Designing a minibinder against a deazaflavin-dependent oxidoreductase

The target is a nitroreductase family deazaflavin-dependent oxidoreductase from a Chloroflexota bacterium, possibly just one domain of the protein. Its site combines a largely polar stretch of strands, loops and helix with a helical patch rich in aromatic residues.

Target sequence: MGPDVLITVRGRRSGLPRTTPVTICENEGRRGLIAPFGETNWARNLRAAGTATIGIGRRREQVRAVELGHDQAVAFIRDVLVPHARRSRFGRWFVRNIDRIDIDHPEEAAVGRPVFELFPLEPH

Starting binder, 83 residues: GLKKLLKVVDKLLDVFEKEAEEEDDDDANYATENIINILKALKEQLEKAIENKDDKEFVKNVEEGVDYALDLIKIYVEHKKKN

The binder mainly uses its second and third helices, reaching from the target's Arg13 and Arg18, across Thr20 and Pro21, to Phe90, Trp93 and Ile98. All structures and binding effects here come from computation, with nothing measured. Each round makes changes to the baseline, the best binder so far.

Round 1 changes alanine 41 to isoleucine, glutamate 44 to tryptophan and asparagine 61 to phenylalanine, and it underperforms the baseline in silico. The binder's Ile41 and Phe61 reach more of the target, but Trp44 gives up a salt bridge to target Arg100 and finds no steady partner. Packing from other binder residues onto target Trp93 and Phe90 also disappears, so the added bulk may disturb the fit.

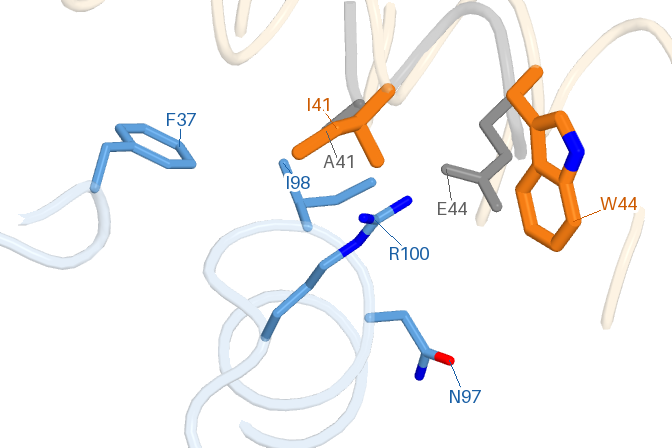
Alanine 41 to isoleucine and glutamate 44 to tryptophan near target Ile98 and Arg100, with old side chains gray, new ones orange and target residues blue. Only one of the repeated predictions is pictured each time, with dashes for its possible hydrogen bonds; some don't hold up in repeat predictions, and the text doesn't count them.

Round 2 takes isoleucine 35 to alanine, glutamine 45 to histidine and tyrosine 76 to histidine. It underperforms heavily in silico. Binder positions 35 and 76 lose their light touch on target Pro21, while His45 gains a hydrogen bond to the backbone of target Asn97 but leaves Trp93. Thinner packing is a plausible cause.

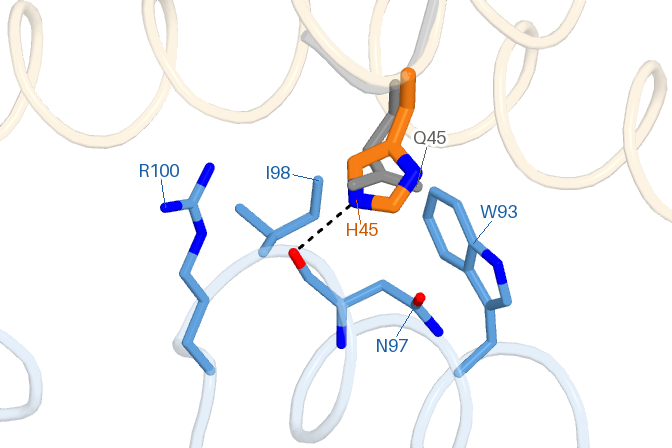
Glutamine 45 to histidine beside target Trp93 and Asn97.

In round 3, glutamate 44 to arginine, tyrosine 68 to phenylalanine and leucine 72 to lysine together underperform by a wide margin in silico. The binder's Arg44 puts a positive charge next to target Arg100, probably turning attraction into repulsion. Its Phe68 loses the hydrogen bonds to target Asp4 and Thr23, and its Lys72 no longer rests on target Pro21, so the blame may be shared.

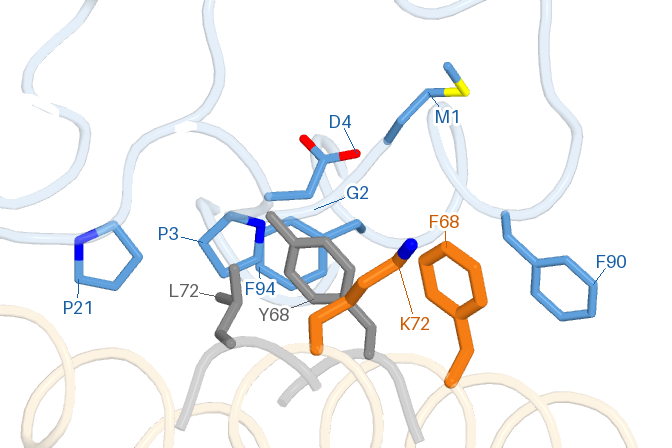
Tyrosine 68 to phenylalanine and leucine 72 to lysine near target Met1, Asp4 and Pro21.

Round 4, with aspartate 27 to asparagine, glutamate 44 to tryptophan and isoleucine 75 to phenylalanine, underperforms in silico. The binder's Asp27 hydrogen bonds to the target loop at Arg12 and Ser14 and pairs with Arg18, a natural setting for a carboxylate. Neutral asparagine merely leans on that arginine. Binder Trp44 again lacks a partner, and Phe75's added contact with target Asp4 evidently does not compensate.

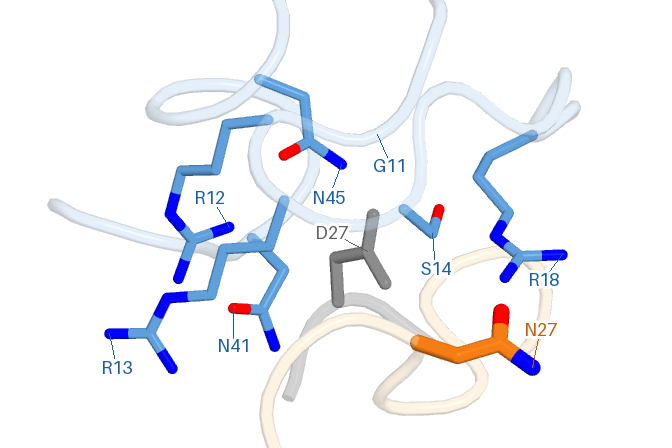
Aspartate 27 to asparagine by target Arg12, Ser14 and Arg18.

Round 5 changes glutamate 44 to serine, glutamate 64 to alanine and tyrosine 68 to phenylalanine. In silico it roughly matches the baseline and is not kept. Binder Ala64 still touches target Phe90, while the salt bridge to target Arg100 and the hydrogen bonds to Asp4 and Thr23 vanish. Those polar links therefore look dispensable.

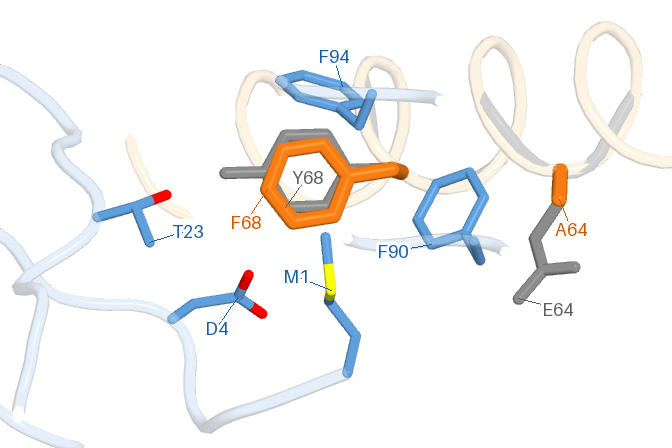
Tyrosine 68 to phenylalanine and glutamate 64 to alanine near target Asp4, Thr23 and Phe90.

Round 6 combines alanine 31 to leucine, isoleucine 35 to alanine and leucine 72 to isoleucine, and underperforms badly in silico. The binder's small Ala31 sits against target Thr20, whereas leucine only grazes that strand, suggesting a lack of room. Binder Ala35 falls short of target Pro21, and the third helix loses packing against target Trp93.

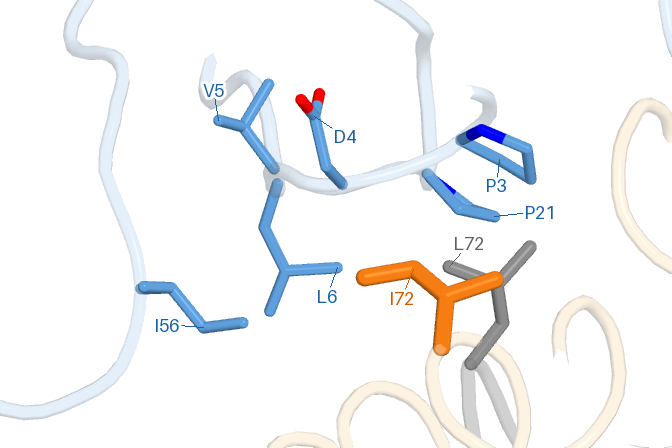
Leucine 72 to isoleucine beside target Pro3, Asp4 and Pro21.

Round 7 changes tyrosine 30 to glutamine, asparagine 34 to glutamine and glutamate 64 to methionine. This set outperforms the baseline in silico. Where the tyrosine only packed, binder Gln30 hydrogen bonds to target Thr20, Asn45 and the Arg18 backbone. Binder Gln34 trades a bond to the target's Pro21 backbone for one to Trp42, and Met64 stays on target Phe90. Flexible amides seem to suit this polar surface, though no change is tested alone. All three carry forward.

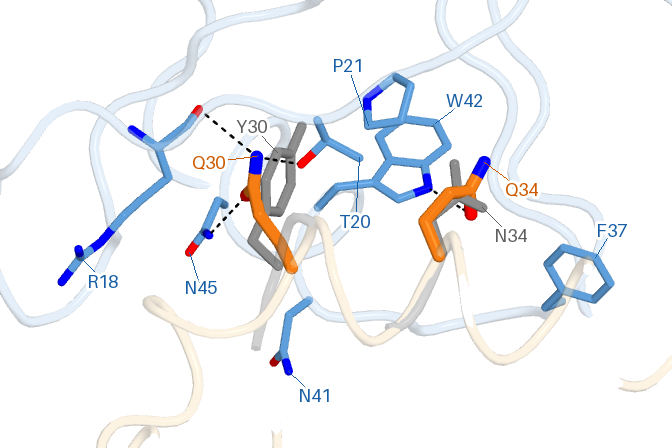
Tyrosine 30 to glutamine and asparagine 34 to glutamine among target Arg18, Thr20, Trp42 and Asn45.

Round 8 tries glutamate 33 to alanine, alanine 41 to valine and tyrosine 76 to glutamine, and greatly underperforms the new baseline in silico. The binder cannot be placed reliably, so there are no new contacts to interpret. Removing the side chain that hydrogen bonds from binder Glu33 to target Asn41 is one possible cause.

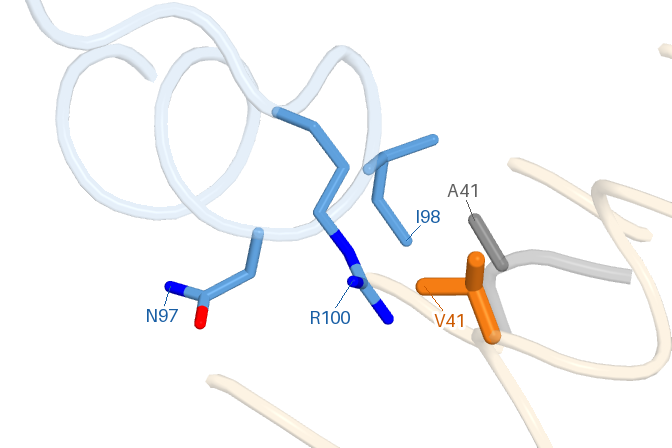
Alanine 41 to valine near target Asn97, Ile98 and Arg100.

Round 9 brings isoleucine 38 to tyrosine, tyrosine 68 to lysine and tyrosine 76 to methionine. The result is about level in silico, so the baseline stays. Binder Tyr38 adds packing and a hydrogen bond to target Asp99, and Met76 settles onto target Leu6, Thr19 and Pro21. Binder Lys68 leaves target Phe94 and Thr23 and moves toward the target's N-terminus, so gains and losses may cancel.

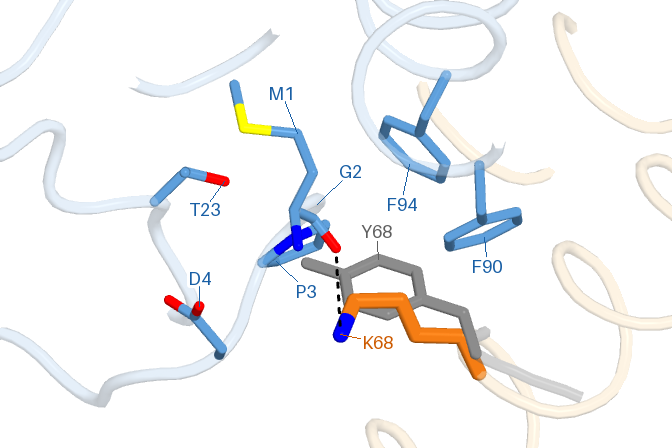
Tyrosine 68 to lysine near target Met1, Pro3, Phe90 and Phe94.

With aspartate 27 to asparagine, isoleucine 35 to valine and asparagine 61 to glutamine, round 10 underperforms in silico. Binder Asn27 again forfeits the loop hydrogen bonds and the salt bridge to target Arg18, the likeliest cost. The shorter Val35 only brushes target Pro21, while binder Gln61 keeps the contact with target Trp93.

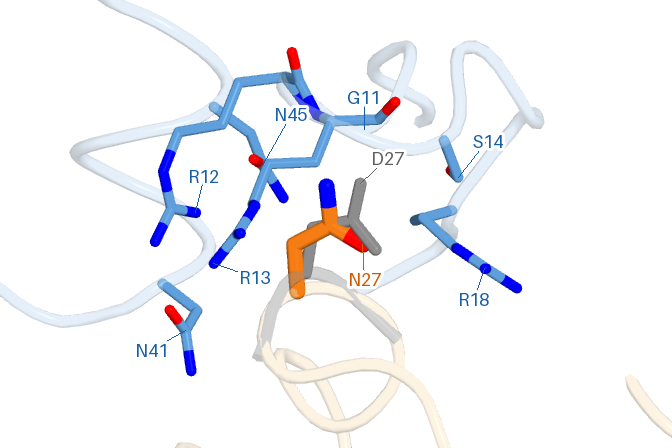
Aspartate 27 to asparagine facing target Arg12, Arg13, Ser14 and Arg18.

Round 11 changes alanine 31 to serine, glutamate 33 to valine and isoleucine 75 to leucine, and underperforms in silico. Binder Val33 loses glutamate's hold on target Thr40 and Asn41, as expected of a short side chain that cannot hydrogen bond. Binder Ser31 swaps its contacts with target Thr20 for a bond to the Thr19 backbone, and position 75 keeps the same neighbors.

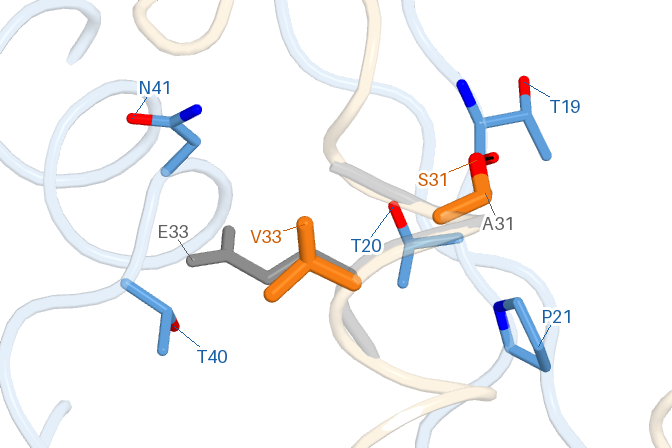
Alanine 31 to serine and glutamate 33 to valine by target Thr19, Thr20, Thr40 and Asn41.

Round 12 takes aspartate 27 to valine, glutamate 33 to glutamine and isoleucine 35 to threonine. In silico it underperforms severely. The binder's Val27 has none of the aspartate's polar links, its Gln33 bonds to the backbone of target Asn41 but no longer to the side chain, and its Thr35 comes off target Pro21. These neighboring losses probably add up.

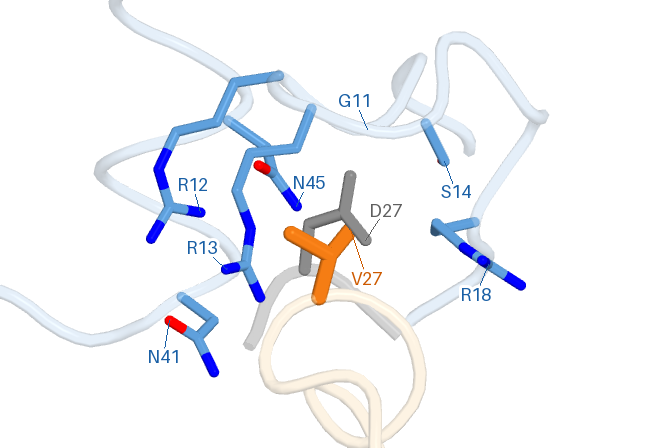
Aspartate 27 to valine near target Ser14 and Arg18.

In round 13, aspartate 27 to tyrosine, glutamine 30 to glutamate and glutamate 33 to phenylalanine give a design that underperforms in silico. Binder Tyr27 lies against the target loop without hydrogen bonding, and Phe33 has no lasting contact. Binder Glu30 bonds to the target's Asn41 backbone but drops Arg18, Thr20 and Asn45. Aromatic rings appear to be poor substitutes for these two acids.

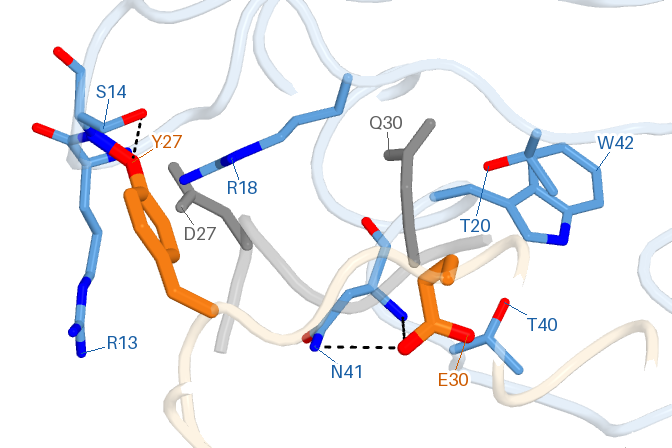
Aspartate 27 to tyrosine and glutamine 30 to glutamate among target Arg13, Arg18, Asn41 and Trp42.

Round 14 changes asparagine 29 to histidine, glutamine 45 to tyrosine and histidine 79 to phenylalanine, and underperforms sharply in silico. Binder positions 29 and 79 keep their partners, and Tyr45 even adds a hydrogen bond to target Asn97. Binder Phe58 slips off target Trp93, but the contacts do not explain so large a drop.

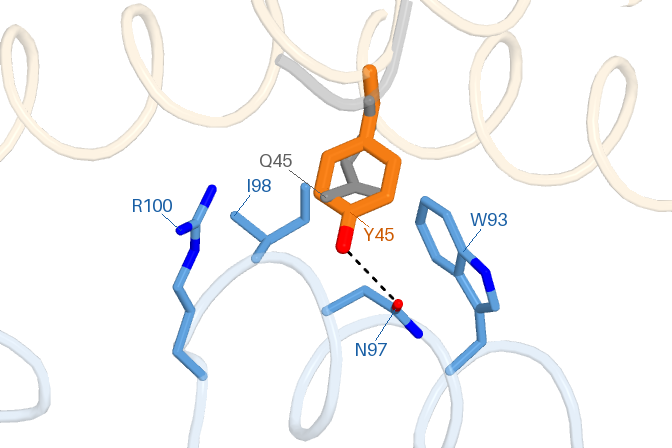
Glutamine 45 to tyrosine beside target Trp93, Asn97 and Ile98.

Round 15 combines alanine 41 to glutamine, asparagine 61 to leucine and leucine 72 to methionine, and outperforms the baseline in silico. Binder Leu61 spans target Arg89, Phe90 and Trp93, where asparagine met only Trp93. Binder positions 41 and 72 keep their partners, and Tyr76 now lies against target Pro21. Better hydrophobic coverage may explain the gain, which comes despite losing the salt bridge to target Arg100. All three changes join the baseline.

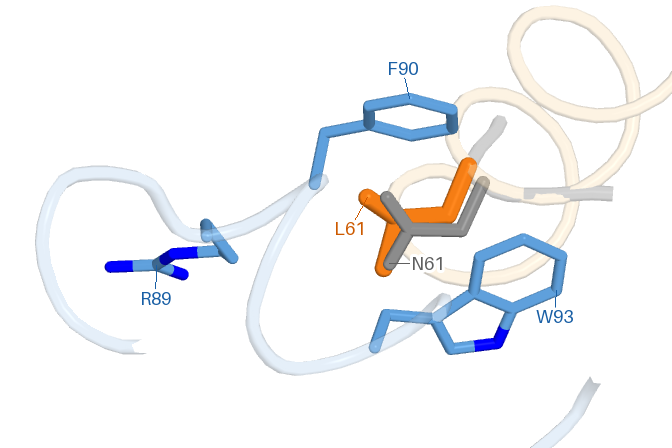
Asparagine 61 to leucine against target Arg89, Phe90 and Trp93.

Round 16 changes phenylalanine 58 to leucine, glutamate 63 to lysine and tyrosine 68 to phenylalanine. It performs much like the baseline in silico and is not adopted. Binder position 58 only skims target Trp93, and position 63 has no steady contact either way. Binder Phe68 retains packing with target Phe90 and Phe94, again suggesting that the hydroxyl is optional.

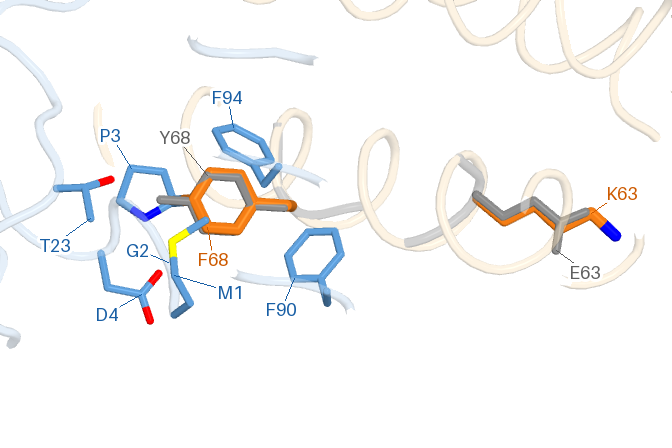
Tyrosine 68 to phenylalanine and glutamate 63 to lysine, shown with target Asp4, Phe90 and Phe94.

The best design overall comes from round 15 and includes the round 7 changes. It far outperforms the start in silico, with a confidently predicted interface.

Final sequence: GLKKLLKVVDKLLDVFEKEAEEEDDDDANQATEQIINILKQLKEQLEKAIENKDDKEFVKLVEMGVDYALDMIKIYVEHKKKN

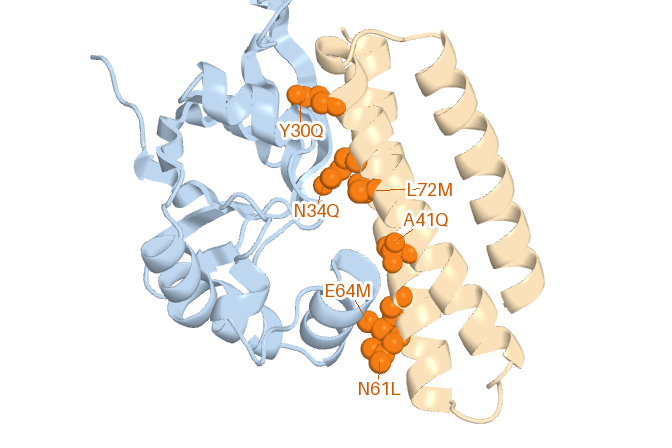
The whole final complex, with the target pale blue, the binder pale orange and side chains that differ from the start as orange spheres.

On the polar side of the site, the predictions favor a binder with Asp27 at the target's arginine-rich loop, Glu33 at target Asn41, and glutamines at 30 and 34 reaching target Thr20, Trp42 and Asn45. They also favor keeping the binder's small Ala31, its Ile35 against target Pro21, and its Gln45. Every round that replaces binder residue 27, 31, 33, 35 or 45 underperforms in silico, though always alongside other changes.

Along the binder's third helix, the predictions favor nonpolar side chains: Leu61 and Met64 at the target's aromatic patch, and Met72 over target Pro21. Binder position 68 looks tolerant, and the salt bridge from position 44 appears optional. The things to avoid, as modelled, are removing the acids at 27 and 33, enlarging 31, shrinking 35, and placing arginine or tryptophan at 44 beside target Arg100.